Our target was the cell fate regulator YlbF (YheA/YmcA/DUF963 family) from Halanaerobium.

Here is its sequence: MATVMEYAEDLAEAIVDSQEFQDLREKEEKMVEDEDAKTMLDELNAKYQQAQMMQQNGQQMSDEQKQELQVMEQKMKQNDKIAEFYEAQNHFNQLMNSVNQVITQKLQGQEEDAE

And here is the 94-residue minibinder we started from: SKKLKLSAEQLKILLEFYEVLANDEYPAFVQWAVDQTVKMGEQLLEQPDSDENIEKIKLVYNFIKKFQNKELFNSLRVIEVVDKLEKRIEKNSQ

Computed backbone of the complex, before any changes:
Amino acid sequence: MATVMEYAEDLAEAIVDSQEFQDLREKEEKMVEDEDAKTMLDELNAKYQQAQMMQQNGQQMSDEQKQELQVMEQKMKQNDKIAEFYEAQNHFNQLMNSVNQVITQKLQGQEEDAE
Amino acid sequence: SKKLKLSAEQLKILLEFYEVLANDEYPAFVQWAVDQTVKMGEQLLEQPDSDENIEKIKLVYNFIKKFQNKELFNSLRVIEVVDKLEKRIEKNSQ
Repeated sequence: MATVMEYAEDLAEAIVDSQEFQDLREKEEKMVEDEDAKTMLDELNAKYQQAQMMQQNGQQMSDEQKQELQVMEQKMKQNDKIAEFYEAQNHFNQLMNSVNQVITQKLQGQEEDAE
Repeated sequence: SKKLKLSAEQLKILLEFYEVLANDEYPAFVQWAVDQTVKMGEQLLEQPDSDENIEKIKLVYNFIKKFQNKELFNSLRVIEVVDKLEKRIEKNSQ
């Protein structure tokens, strides 16, 4: 009898074999190979890491710092390779949301049936 | 509806499933799983402090802390939620 974890591994393998995941991998590779996209990624991630360090030291980002990050995020999405990656990510998220809904409906159905 | 309807034990099981999906080889799973767990954290922060609610907050916090730096894109939302969860845990520490 397969364990819950063994079934979870089978499901993960099926998701990896999906068209949505394969498309996502393709767009990710093209994005990280693009020099402009990679530079924007590196700059944004450095800013996030700085914000995480401020948070760990009990500091809060100012509204101006938050707005700067939001502007950088919007600019990054205008890059063609990043935009294509976000589109593929959205399709993959739709698949994952459907899988997650099956699991959570079973868990919530257990609540309804417990009476 | 607004309340997370999973028990702490059910949430633990769900997060174990997310960990299988969020292994280091597949950043897309990490991105999705962290996003889902952040949404759960936000729901839990809107609920009163009960022993079970704090147990759920600890589960969500530990998951997010484990995976937040393995995303392709980090975000301000994740940083802010982690801070709020940590402060709620500290307020209720034993």

All the structures and binding effects that follow were predicted by computation, and none was measured.

The first design carried D24R/Y26E, and we'd expect it to bind more strongly than its parent, the starting binder. D24, on the binder's first helix, had no steady partner, whereas arginine formed salt bridges with target E9 and E13 and rested on A12. In the following loop, tyrosine 26 had lain against target V16 and F21. Glutamate gave up V16, kept F21 and paired with target R25. Matching the target's charges probably helped, though neither change was tested alone. This design became the parent.

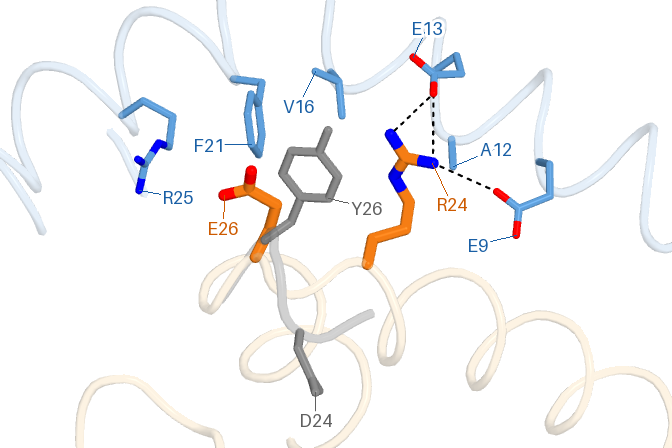
D24R/Y26E beside target E9, A12, E13, V16, F21 and R25, with old side chains in gray, new ones in orange and target residues in blue. These views use one predicted model apiece and draw its polar contacts as dashes; the description keeps to bonds found in a majority of the models.

With W32H/L76V, predicted affinity fell sharply. W32, on the binder's second helix, had covered target N93, M96 and N100 and hydrogen-bonded to N97. Histidine bonded to N93 and N100 but packed only against M96. On the fourth helix, valine 76 kept target M61, traded K66 for L69 and lost a backbone hydrogen bond to Y48. Both side chains had shrunk, so thinner packing was a plausible cause.

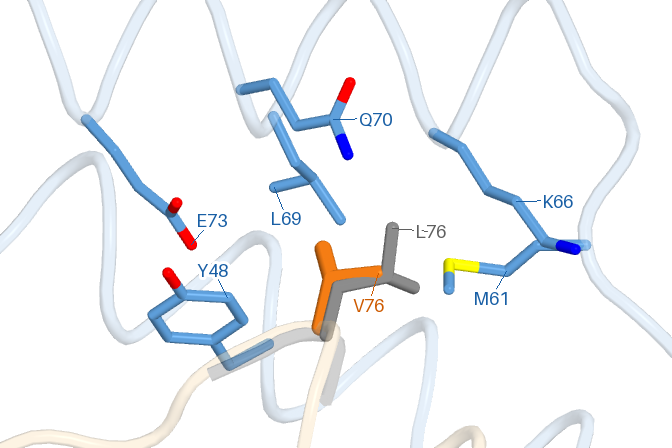
L76V among target Y48, M61, K66 and L69.

Next, F29M/L72Y/F73Q left the modelled binder sticking about as tightly as before. Methionine 29, on the second helix, held on to target I15 and V16 but let go of F92 and M96. Binder loop positions 72 and 73 lost their steady contacts, including those with target L41, F85 and Y86. Binder N74 and I79 gained some around target Q52, but the contacts didn't really explain why the losses cost so little. The parent stayed.

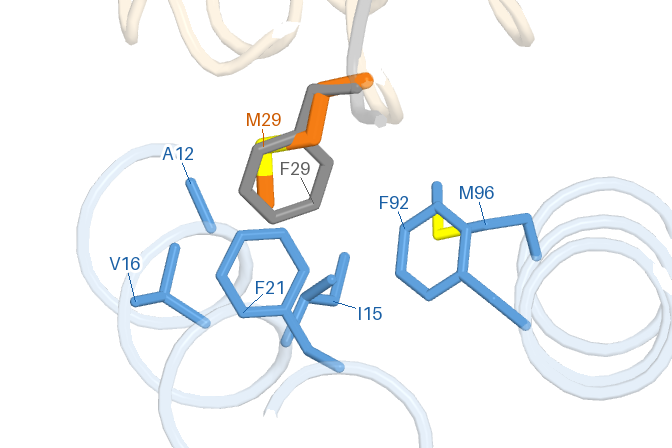
F29M facing target I15, V16, F92 and M96.

When Y18R/N69T/L72S went into the parent, computed binding declined steeply. On the first helix, arginine 18 kept tyrosine's hydrogen bond to target N100 but lost the packing. Threonine 69, on the third helix, no longer bonded to target Q52, and serine 72 gave up target E28, F85 and a backbone bond to N45. Since the previous design had tolerated losing L72, suspicion leaned toward the other changes.

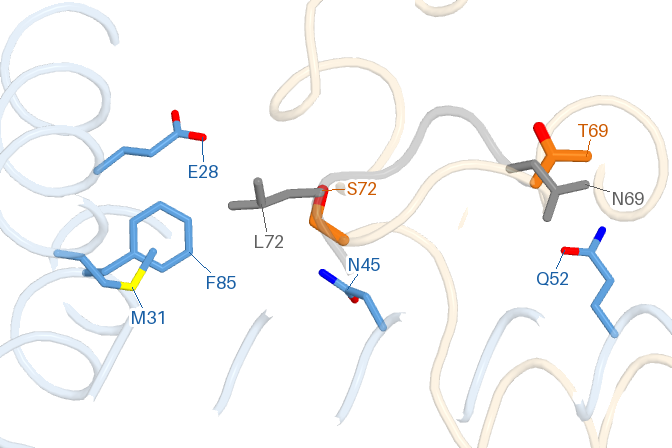
N69T/L72S near target E28, N45, Q52 and F85.

Looking at V20T/E26R, the predicted verdict was unfavorable. Valine 20, on the first helix, had nestled against target M5, A8 and E9, while the more polar threonine only grazed M5. Arginine 26 lost both target F21 and the salt bridge to R25, as one might expect on putting a positive charge near another.

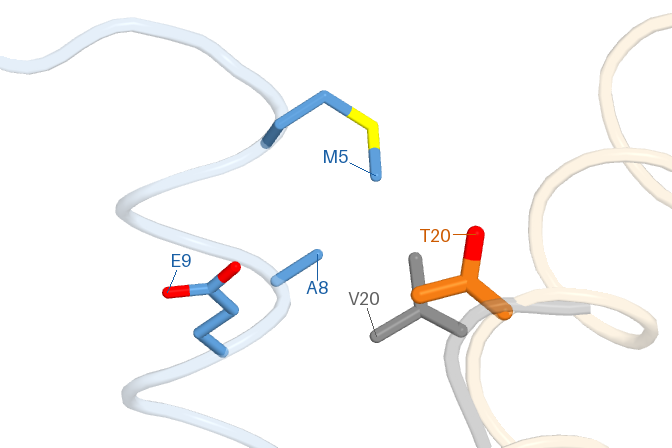
V20T against target M5, A8 and E9.

The K5G/L14R design was computed to bind far less strongly than the parent. Lysine 5, in the binder's opening loop, had only brushed target Q108, and glycine made no steady contact. Leucine 14, on the first helix, had lain across target T104 and L107, and arginine kept just T104. A charge may have suited that largely nonpolar patch poorly, although glycine could also have loosened the loop.

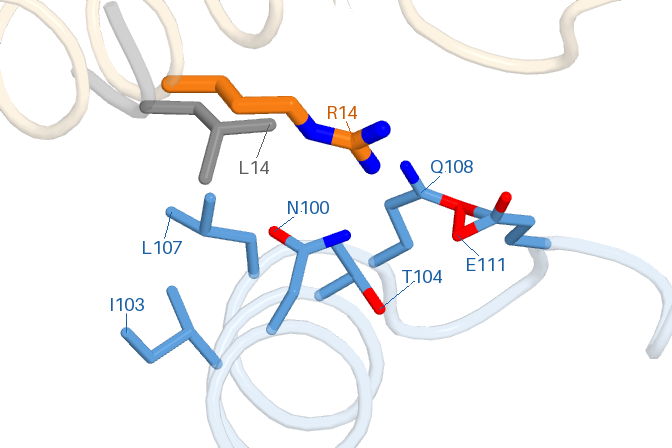
L14R alongside target I103, T104, L107 and Q108.

For Q10N/F17H/D83Q, we'd expect weaker binding than the parent's. F17, on the binder's first helix, had sat among target A8, L11 and I103, a hydrophobic site where histidine found no lasting hold. Shortening binder Q10 removed a hydrogen bond to the backbone of target L107. Glutamine 83, on the fourth helix, added packing against target Q55 and Q60, apparently too little to compensate.

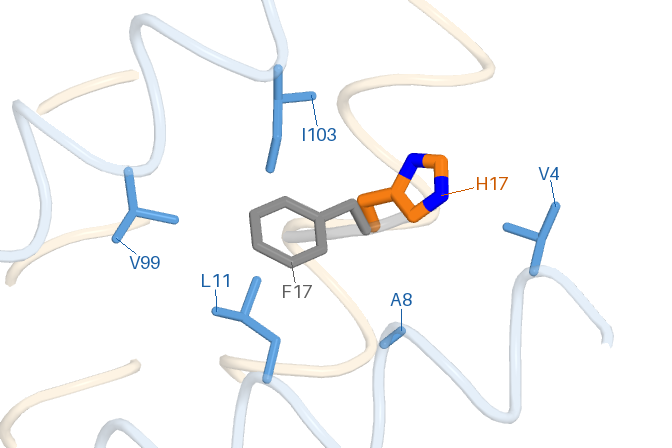
F17H among target A8, L11 and I103.

With P27S/D83A, predicted affinity increased. Proline 27, at the start of the binder's second helix, had hardly reached target E28, and serine, which can donate a hydrogen bond, made one to it. Alanine 83 settled against target Q55, which aspartate had only skimmed. Binder E86 also picked up a bond to Q55, as binder I79 lost its own. Either change could have been responsible, and both were carried into the new parent.

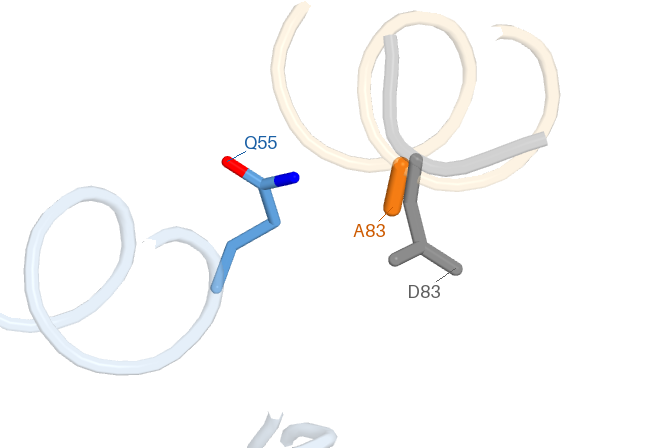
D83A next to target Q55.

Put simply, R24K/E26Y/S27P made the modelled binder stick less tightly. Lysine 24 held neither of arginine's partners, target E9 and A12. The other changes restored starting residues: tyrosine 26 regained target V16 but lost the salt bridge to R25, and proline 27 lost the bond to target E28. That suggested this run of polar contacts mattered as a group.

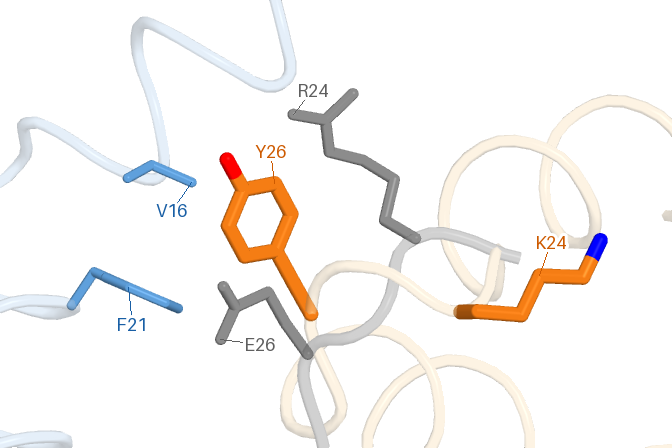
R24K/E26Y near target V16 and F21, with the old binder laid onto the new pose.

When L21I/R24M was introduced, predicted binding declined. On the first helix, swapping leucine 21 for isoleucine moved its contact from target A12 to M96. Methionine 24 still rested on target A12 but had no charge to offer E9. The missing salt bridge was a reasonable explanation, though the shifted packing may have contributed.

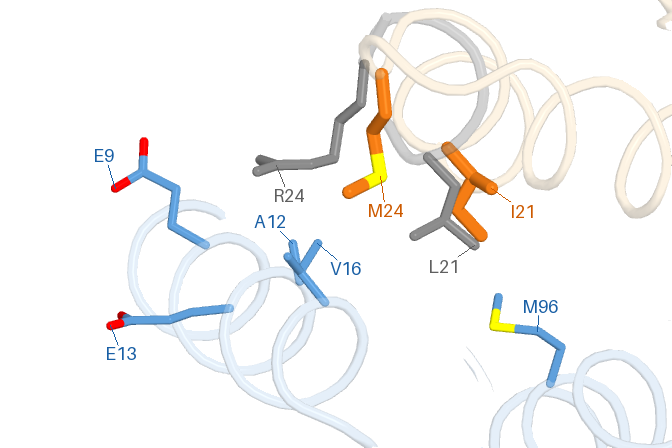
L21I/R24M with target E9, A12 and M96.

For L6F/F17Q, the computed verdict was unfavorable. In the opening loop, phenylalanine 6 kept leucine's contact with target Q108 and added T104 and L107. Glutamine 17, however, lost the packing against target A8, L11 and I103 and made only glancing contacts. As with histidine, a polar side chain seemed a poor substitute in that hydrophobic site.

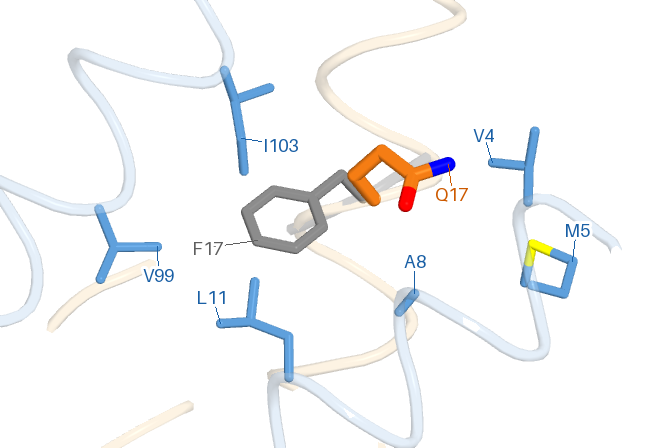
F17Q surrounded by target V4, M5, A8, L11 and I103.

The R24K/Q68G design was predicted to bind less strongly than the parent. This time lysine kept both the salt bridge to target E9 and the contact with A12, and binder Q68 had scarcely touched target Q52 before it was replaced. So the direct contacts explained little. Glycine may have destabilized the third helix, and hydrogen bonds from the fourth helix to target Y48 and Q55 did disappear.

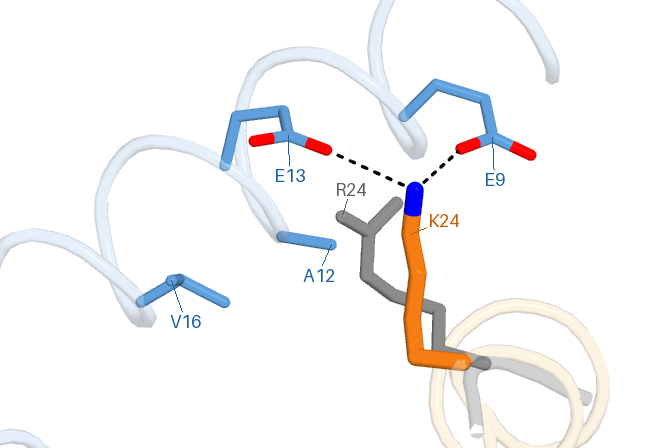
R24K facing target E9, A12, E13 and V16.

For F17L/E26M, we'd expect binding to be weaker. Leucine 17 was hydrophobic, yet it reached only target I103 and left A8 and L11, which hinted that size counted here too. Methionine 26 lay against target V16 and F21 but couldn't replace glutamate's salt bridge to R25. Either loss might have accounted for the result.

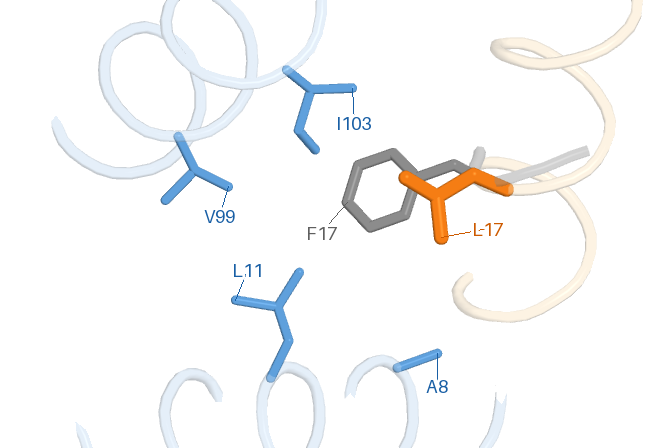
F17L among target A8, L11, V99 and I103.

With I79L/E86F, both on the fourth helix, predicted affinity roughly stayed put. Isoleucine 79 had leaned on target Y48, and leucine extended that to Q52, Q55 and M61, with a backbone bond to Q55. Phenylalanine 86 lost glutamate's bond to target Q55 and found no partner. Gains and losses may have cancelled, and neither change was kept.

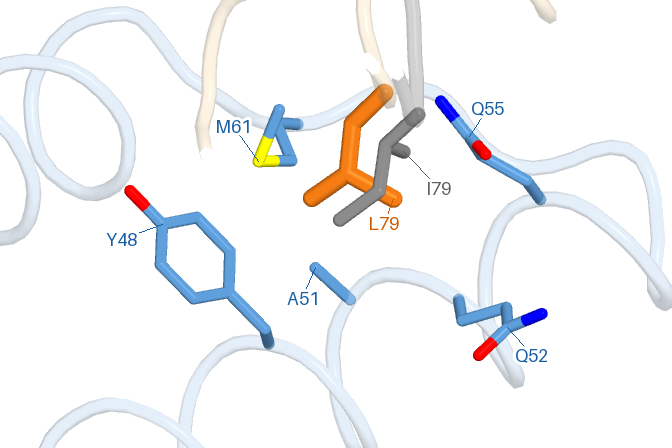
I79L beside target Y48, Q52, Q55 and M61.

Then Q10N/E80N left the modelled binder holding on much as before. Asparagine 10 exchanged the bond to target L107's backbone for packing against that residue and a bond to target E111. On the fourth helix, asparagine 80 lost the salt bridge to target K66, so that bridge was either dispensable or compensated for. The parent was retained.

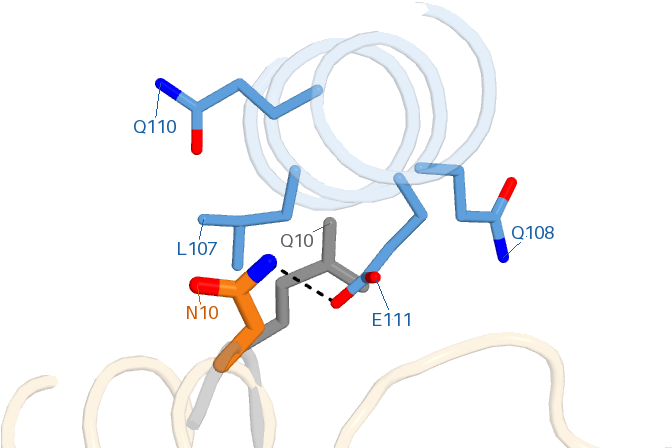
Q10N near target L107, Q108, Q110 and E111.

When Q10W/Y18Q went in, computed binding dropped a long way. Tryptophan 10 lay against target L107 without the backbone bond, and glutamine 18 lost both the packing and the hydrogen bond at target N100. Both designs that replaced Y18 had now fared very poorly, which pointed to the tyrosine, although it was never changed alone.

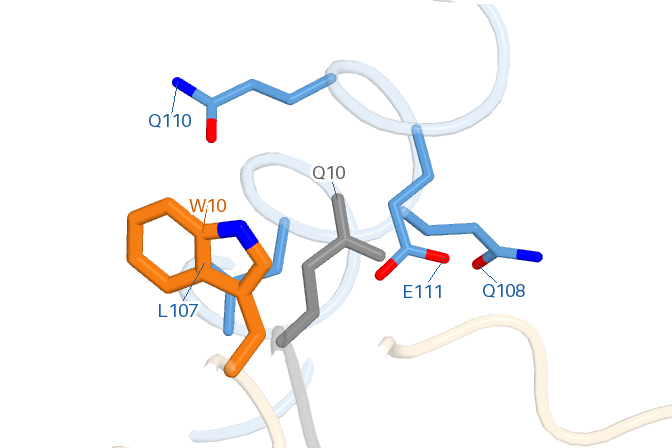
Q10W beside target L107, Q108, Q110 and E111.

Looking at L6I/R24K, the predicted verdict was unfavorable. Isoleucine 6 touched target Q108, as leucine had. Lysine 24 kept the salt bridge to target E9 but lost A12, and bonds to target Y48 and Q55 disappeared elsewhere. Every design replacing R24 had fallen behind, always with other changes present. Perhaps arginine's longer reach and broader charged tip fitted this surface better.

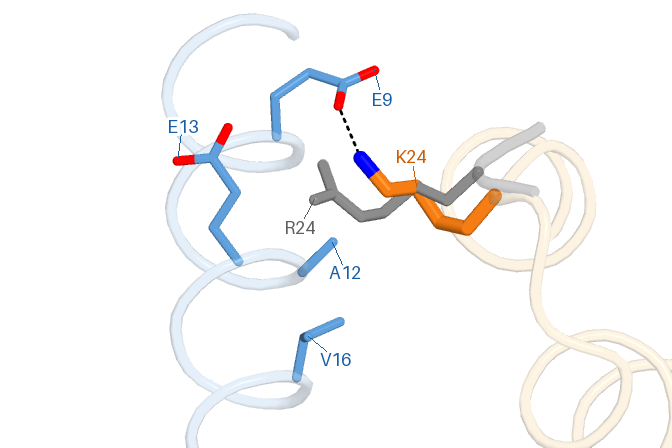
R24K alongside target E9, A12, E13 and V16.

The Q10K/F73I/N74K design was predicted to bind more strongly than the parent. Lysine 10 kept the bond to target L107's backbone and packed against that residue as well. In the loop, isoleucine 73 held the same target residues as phenylalanine, L41, F85 and Y86. Lysine 74 kept target Y48 and added packing and a backbone bond at N45. The lysines' long carbon chains may have supplied useful surface, but the credit couldn't be divided. All three changes were kept.

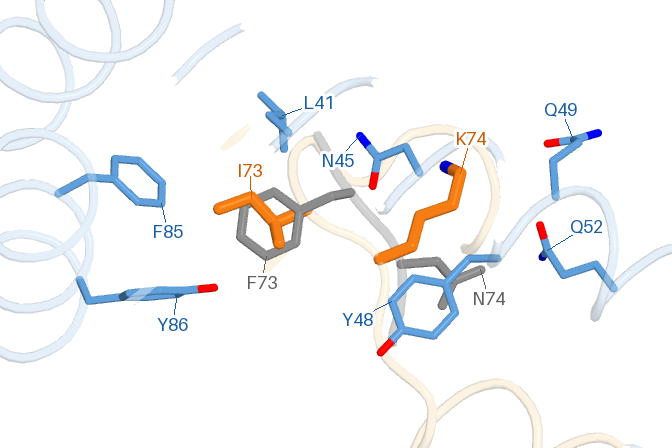
F73I/N74K against target L41, N45, Y48, F85 and Y86.

That was the best design overall. It carried Q10K/D24R/Y26E/P27S/F73I/N74K/D83A, had a confidently modelled interface, and was predicted to bind far better than the starting binder.

Here is its sequence: SKKLKLSAEKLKILLEFYEVLANREESAFVQWAVDQTVKMGEQLLEQPDSDENIEKIKLVYNFIKKFQNKELIKSLRVIEVVAKLEKRIEKNSQ

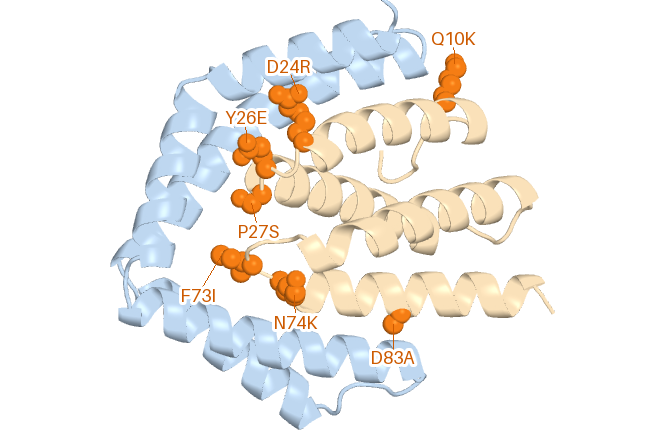
The whole final complex, with the target in pale blue, the binder in pale orange and side chains that differ from the start as orange spheres.

So what did this target want? Because changes always came in groups, the answer for any one position is an inference. The predictions favored bulky, mostly hydrophobic side chains on the binder's first two helices: L14 against target T104 and L107, F17 among target A8, L11 and I103, Y18 on target N100, and W32 across target N93, M96 and N100. Beside these, they favored a nonpolar V20 near target M5 and well-matched polar residues, with R24 meeting target E9, E26 meeting target R25 and S27 meeting target E28.

Elsewhere the predictions allowed more freedom, notably at binder positions 29, 72, 73, 79, 80 and 86. The favored combination put lysine 10 on target L107, isoleucine 73 against target L41, F85 and Y86, lysine 74 along target N45 and Y48, and a small alanine 83 beside target Q55. They argued against a charge at binder position 14, against giving up the aromatic residues at 17, 18 and 32, and against replacing E26 or R24, even when the arginine became a lysine. Designs that shortened L76 or N69, or introduced glycine, were also predicted to bind more weakly.